The starting design was an 85-residue minibinder against a DUF2783 domain-containing protein from Betaproteobacteria. Its first helix lay against the target's helices, its first strand paired with a target loop, and its third and fourth strands covered a helical face near the target's N-terminus.

Target sequence: MTALPLSDLEDIYDELAEAIDRVGPAQETVFLAKLTLALAHHLGDRALISKLIRDCEMPVEEAESPDTLSL

Starting binder sequence: SRTVIIILILIAAVVLARQFRPAGGNSVRTYRMRISNVTAIIRLVARGGEIYTYITFYERDDDDDDAERPLMTIERRLRRRRHHQ

Predicted starting complex, target first:
């Protein structure tokens, strides 16, 4: 319901990038798994967590051409 | 639940930005991802040896009708360079 302000989201982006740098590529997957479980724990909504797991199975699409974004 | 979805997208964006290896000069890589009713356009821009990340979030309207409206745009410079610790 209440969204984080934009500046908080920007700070979180930086914190995530720095944390991934600190743990290194060999530990990145485990770090993200731990973070995901911590977030799921605080969310505390099993049905939503299950839905999000299914939603995240969808692959990220890469745009075919940057110039098509302008229309 | 929108906040959680946005945070998940931020995590994905960081991972994509850190894996971005531009061939040279000015490069752009664009991704689209959707989680639940939120769509994100992630633009990775390599310029002058820096990587900039732009994320625009859209939320799908439950009502029919050109479904998605913009929520916000994040603009960040990736502060990490090739710095081996």
């Amino acid at each position: 319901m209440t969204a984080l302000p934009l500046s908080d989201l920007e700070d979180i982006y930086d914190e995530l990038a720095e944390a991934i740098d600190r743990v290194g590529p060999a530990q990145e997957t485990v770090f993200l798994a731990k973070l995901t479980l911590a977030l799921a724990h605080h969310l505390g909504d099993r049905a939503l967590i299950s839905k999000l797991i299914r939603d995240c199975e969808m692959p990220v699409e890469e745009a075919e051409s940057p110039d098509t974004l302008s229309l | 639940s929108r906040t959680v979805i946005i945070i998940l997208i931020l995590i994905a964006a960081v991972v994509l930005a850190r894996q971005f290896r531009p061939a040279g000069g000015n490069s752009v890589r664009t991704y689209r991802m959707r989680i639940s009713n939120v769509t994100a356009i992630i633009r990775l821009v390599a310029r002058g040896g820096e990587i900039y990340t732009y994320i625009t979030f859209y939320e799908r309207d439950d009502d029919d009708d050109d479904a998605e409206r913009p929520l916000m745009t994040i603009e960040r410079r990736l502060r990490r360079r090739r710095h081996h610790q």

Binder helix 1 made mostly hydrophobic contacts, with target L9, L16, L35 and L52 among others. Strand 1 ran along target V60 to A63, while binder V14, T53, I55 and R76 surrounded target Y13. All structures and binding effects here were computed, not measured, and may be mistaken.

The first variant was I7Q+L8F, in binder helix 1. I7 had grazed target L4 and L39, and L8 had rested on target L52. On this prediction, the pair would make binding much weaker. No reliable bound structure emerged. A polar glutamine among leucines or an oversized ring could have been responsible, but the effects could not be separated.

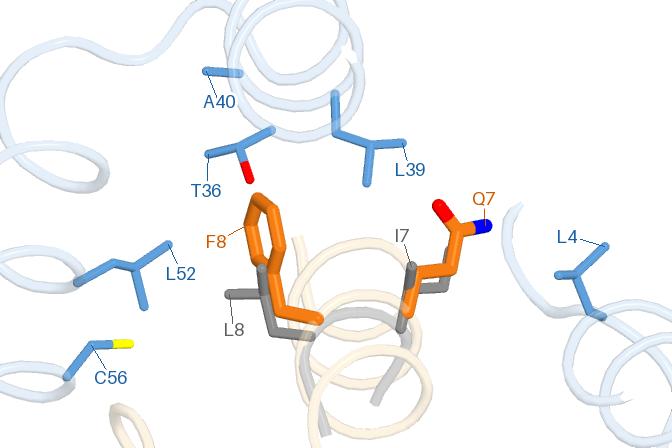
I7Q+L8F near target L4, L39, L52 and C56, with old side chains gray, new ones orange and target residues blue. The close-ups each come from a single predicted structure, whose polar contacts are dashed; some don't hold up in repeat predictions, and the text doesn't count them.

Y31F+E75R changed a strand 1 tyrosine lying against target V60 and E62, and a strand 4 glutamate that skimmed target E10. Following these mutations, predicted binding was enhanced, and the variant became the running best. F31 kept the same partners, and R75 still only skimmed E10. Binder R32 and R34 gained contacts with the target's tail, L69 to L71. Dropping the hydroxyl beside a valine or removing a negative charge near a glutamate may have helped, though neither mutation was tested alone.

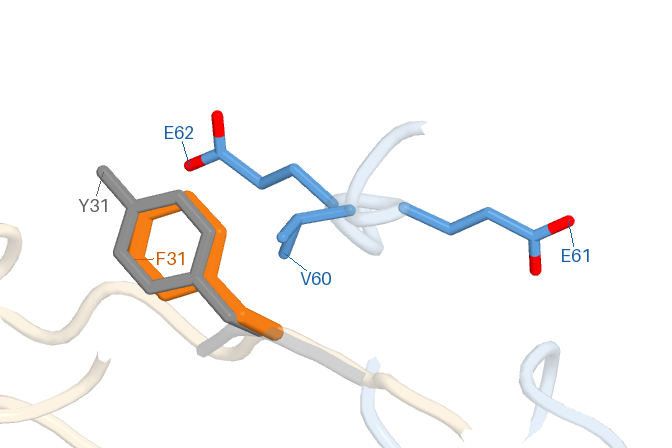
Y31F beside target V60, E61 and E62.

In S36P+R76N, the binder's loop serine had made a backbone hydrogen bond to target D55. R76, in strand 4, had lain against target Y13 and formed salt bridges with target E10 and D14. Relative to the running best, the pair greatly weakened the modelled association. The binder could not be placed with confidence, leaving no contacts to inspect. Proline restricts the backbone and might have distorted the loop.

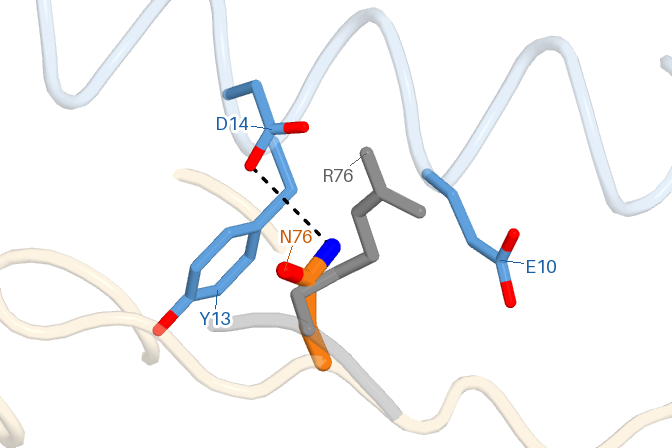
R76N with target E10, Y13 and D14.

L8I altered the helix 1 leucine that touched target L52. By the model's reckoning, this variant was a weaker binder than the running best. I8 still reached L52, although hydrogen bonds to the target's tail were lost elsewhere. Isoleucine branches closer to the backbone and may have fitted this helical site less well.

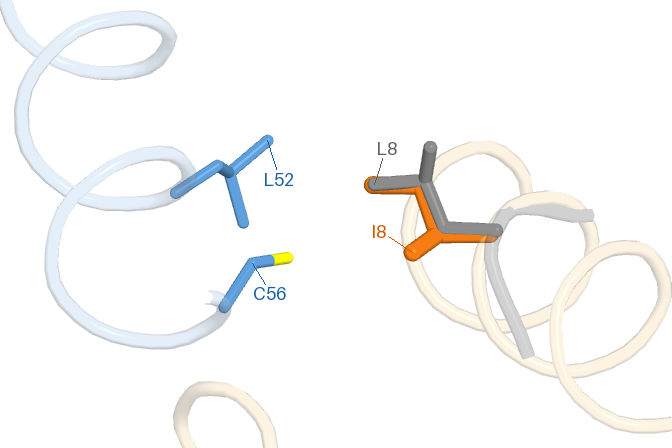
L8I next to target L52 and C56.

R76N was then made alone, removing the arginine that spanned target E10, Y13 and D14. With this mutation, recognition of the target was expected to continue about unaltered. N76 stayed against E10 and Y13 and hydrogen-bonded to D14 and the E10 backbone, apparently compensating for the salt bridges. This pointed to S36P, alone or in combination, as the source of the earlier loss.

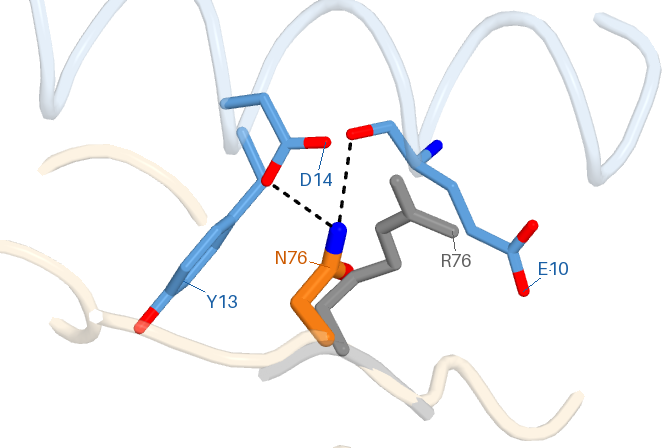
R76N facing target E10, Y13 and D14.

R76P replaced the same arginine, with the same target partners. On this prediction, it would make binding weaker. P76 held no lasting contact with the target. Proline lacks the polar side-chain groups of arginine and asparagine and suits a strand poorly, either of which could explain the difference.

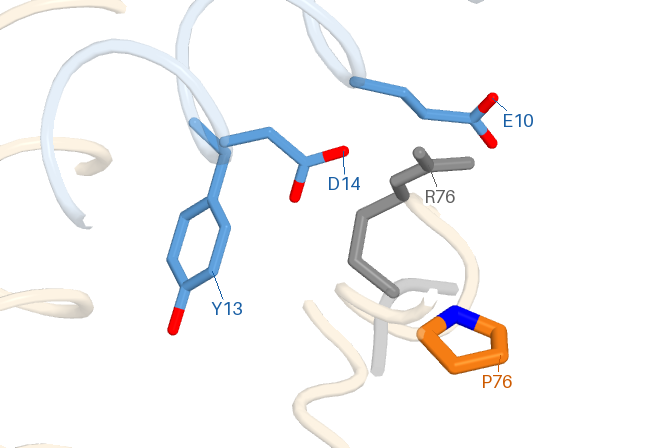
R76P alongside target E10, Y13 and D14.

R75N changed the neighbouring binder arginine, which only brushed target E10. Following R75N, computed binding was essentially unaltered. N75 was just as marginal, and binder R76 lost its salt bridge to E10 without evident cost. A positive charge at position 75 therefore seemed unnecessary.

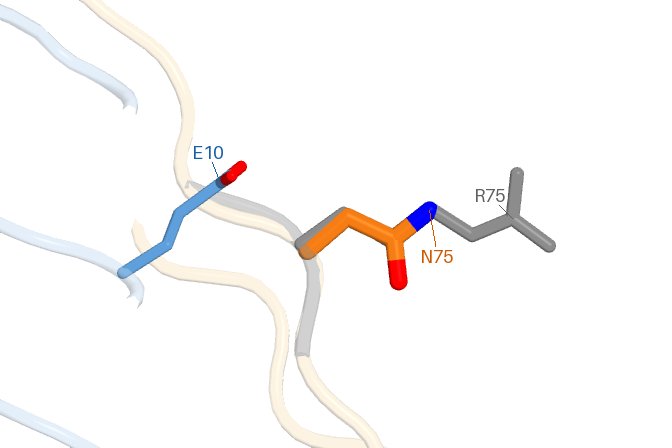
R75N near target E10.

I6V shortened a helix 1 side chain that sat against target L9. Relative to the running best, it did not appreciably alter the predicted association. V6 still met L9, suggesting that the smaller hydrophobic group sufficed.

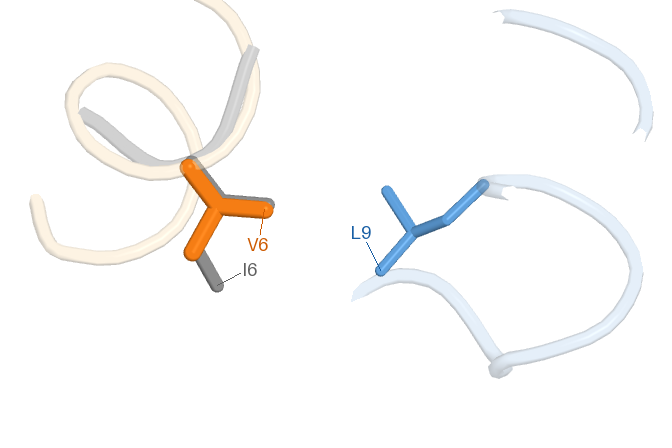
I6V beside target L9.

R32F replaced a strand 1 arginine that held target E61 by backbone pairing and a salt bridge, and also reached target L69 and S70. By the model's reckoning, the variant was about as good a binder as the running best. F32 kept the backbone bond and settled against target A63, giving up the other contacts. The strand pairing probably mattered more than the side chain.

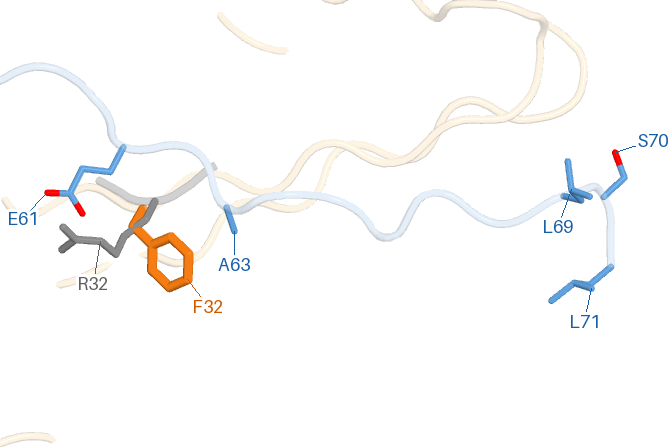
R32F among target E61, A63, L69, S70 and L71.

A23E put a charge on a binder loop residue with no persistent target contact. With this change, recognition was predicted to continue much as before. E23 also stayed clear of the target, presumably facing solvent.

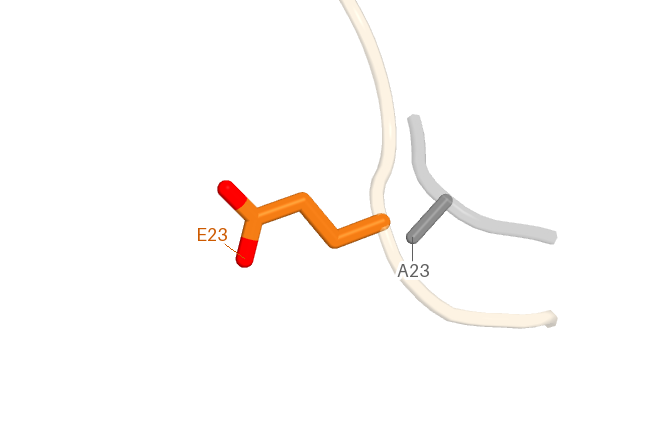
A23E, with no target residue close enough to be drawn.

T53V changed a strand 3 threonine that both touched target Y13 and hydrogen-bonded to it. On this prediction, T53V would make binding much weaker. V53 still touched the tyrosine but lost the hydrogen bond, and binder R32 lost contacts elsewhere. Since valine is nearly threonine's shape with a methyl in place of the hydroxyl, the missing bond was the likeliest cause.

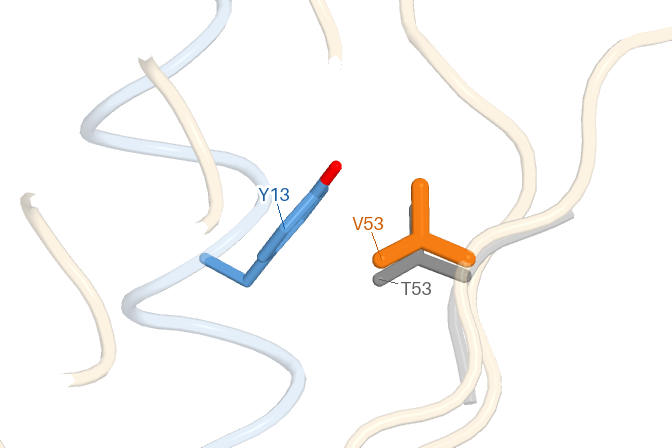
T53V next to target Y13.

V14A trimmed a helix 1 residue set against target Y13, L16 and A17. Following V14A, modelled binding was enhanced, and the mutation joined Y31F+E75R in the running best. A14 kept those partners, while binder L10 gained target Y13, binder V15 gained target L32, and binder L78 gained target A17. Alanine favors helices, and its small size may have let the surrounding surfaces close together.

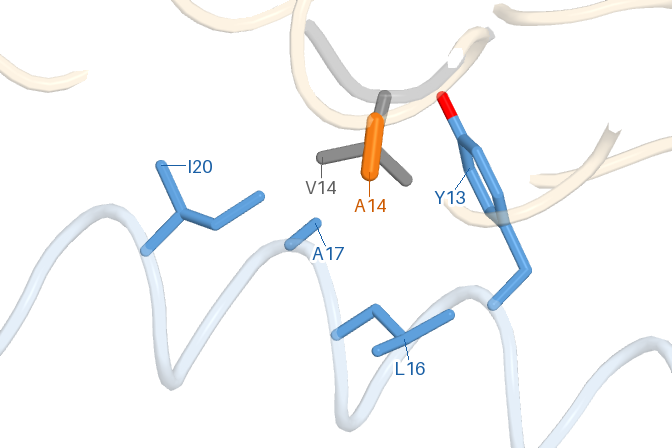
V14A with target Y13, L16, A17 and I20.

I55E replaced a strand 3 isoleucine that leaned on target Y13. Relative to the new running best, it greatly weakened the computed association. E55 still touched Y13, but probably paid a heavy price for shedding water to put a charge where hydrocarbon had been.

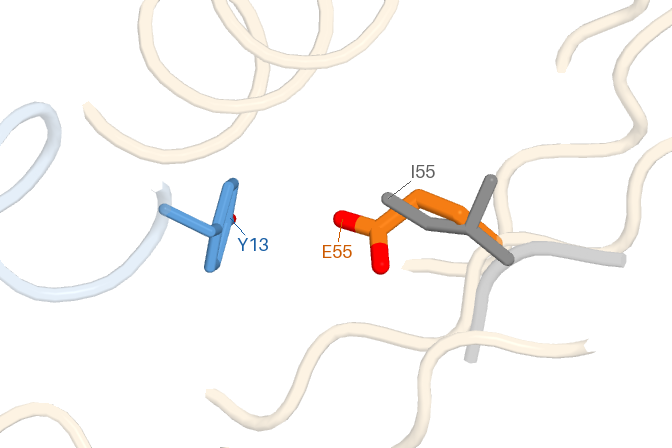
I55E beside target Y13.

A13Y enlarged a binder helix 1 alanine that lay just within reach of target Y13. By the model's reckoning, this variant was a far weaker binder than the running best. No dependable complex was obtained, so crowding by the added ring remained a plausible guess.

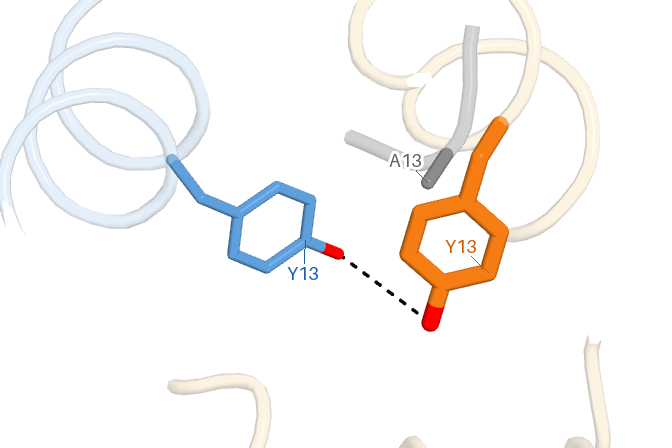
Binder A13Y near target Y13.

L16P+Y58F changed a binder helix 1 leucine that grazed target V60 and a strand 3 tyrosine resting on target L71. With both mutations, recognition was expected to deteriorate sharply. Neither new residue held a stable contact, and binder V15 shifted from target L32 to target E28. Proline may have disrupted the helix, but a cost from Y58F could not be excluded.

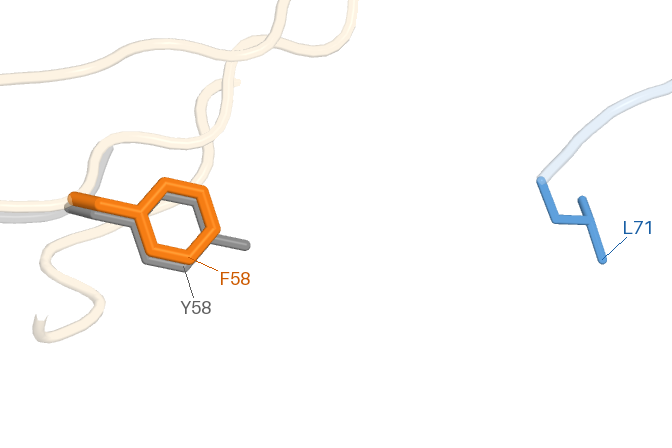
Y58F with target L71.

T3M+L8F altered helix 1, where T3 had touched target M1 and L4, and L8 target L52. On this prediction, the pair would make binding weaker. M3 retained only L4, and F8 lay against target L39 instead of L52. The ring may have fitted poorly where leucine sat, although L8F was never tested alone.

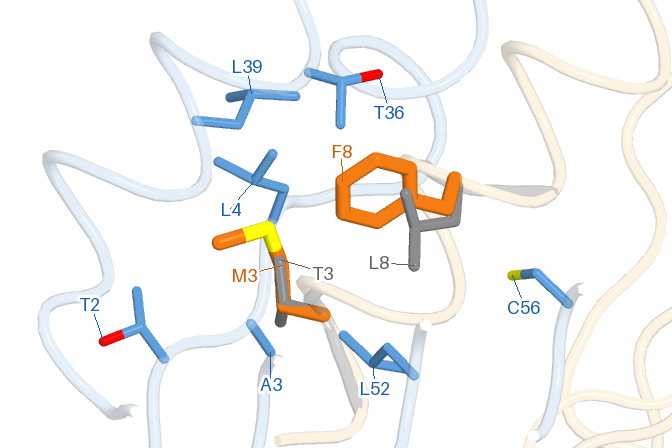
T3M+L8F near target L4, L39 and L52.

R29Y replaced a strand 1 arginine that formed a salt bridge with target E62. Following R29Y, predicted binding was greatly reduced. Y29 hardly reached E62, and the links from binder R75 to target E10 and binder R81 to target D21 also disappeared. Losing a positive partner for this acidic loop was a likely contributor.

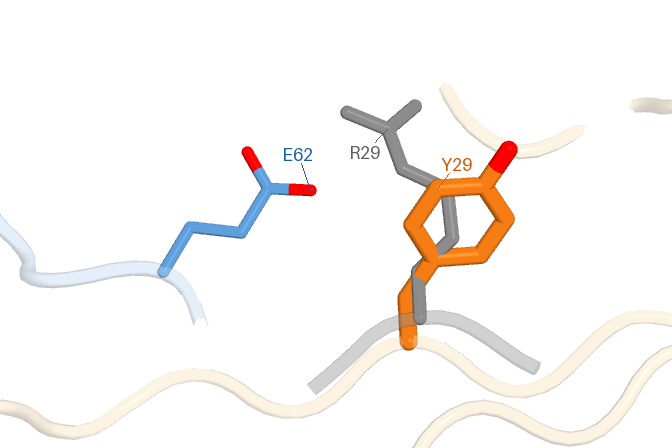
R29Y beside target E62.

T53H changed the strand 3 threonine that touched and hydrogen-bonded to target Y13. Relative to the running best, it strengthened the predicted association, and it was kept. H53 preserved both interactions, and binder I74 gained contact with Y13, although binder S36 lost its bond to target D55 and binder R76 left target E10. Unlike valine, histidine can hydrogen-bond, and its ring may have covered the tyrosine better than threonine did.

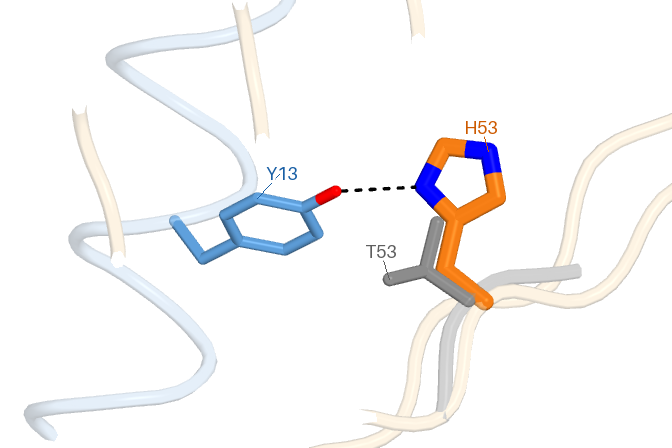
T53H facing target Y13.

The best design overall carried V14A+Y31F+T53H+E75R. It was predicted to bind far better than the start, with a confidently modelled interface.

Final binder sequence: SRTVIIILILIAAAVLARQFRPAGGNSVRTFRMRISNVTAIIRLVARGGEIYHYITFYERDDDDDDAERPLMTIRRRLRRRRHHQ

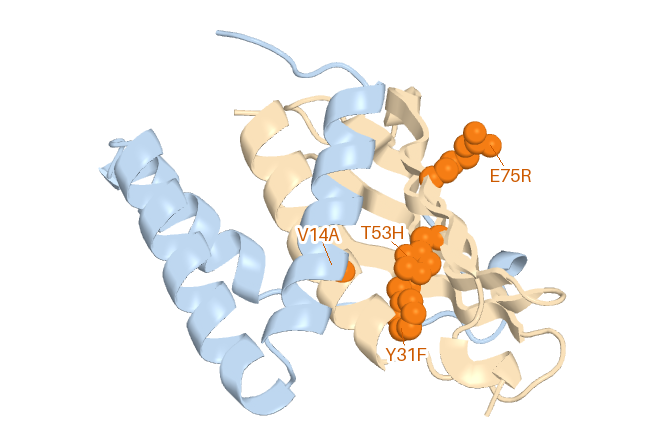
The final complex, with the target pale blue, the binder pale orange and the side chains of V14A+Y31F+T53H+E75R as orange spheres.

The predictions favored a close enclosure of target Y13. On the binder, that meant a hydrogen-bonding side chain at 53, with histidine the best tried, a hydrophobic one at 55, and small residues at 13 and 14. Position 76 took arginine or asparagine, both able to engage target D14. Along helix 1, the target's leucines were matched by aliphatic side chains, with leucine preferred at 8 and either isoleucine or valine at 6. At the target's acidic loop, the favored designs kept strand 1 backbone pairing and arginine at 29. Phenylalanine at 31 and arginine at 75 were favored as a pair, though 75, like 23 and 32, tolerated a substitution.

The predictions argued against removing the hydrogen bond at binder position 53 or the charge at 29, placing an acid at 55, or adding bulk at 13. They also disfavored proline at 76 and, less certainly because other mutations accompanied it, at 16 and 36.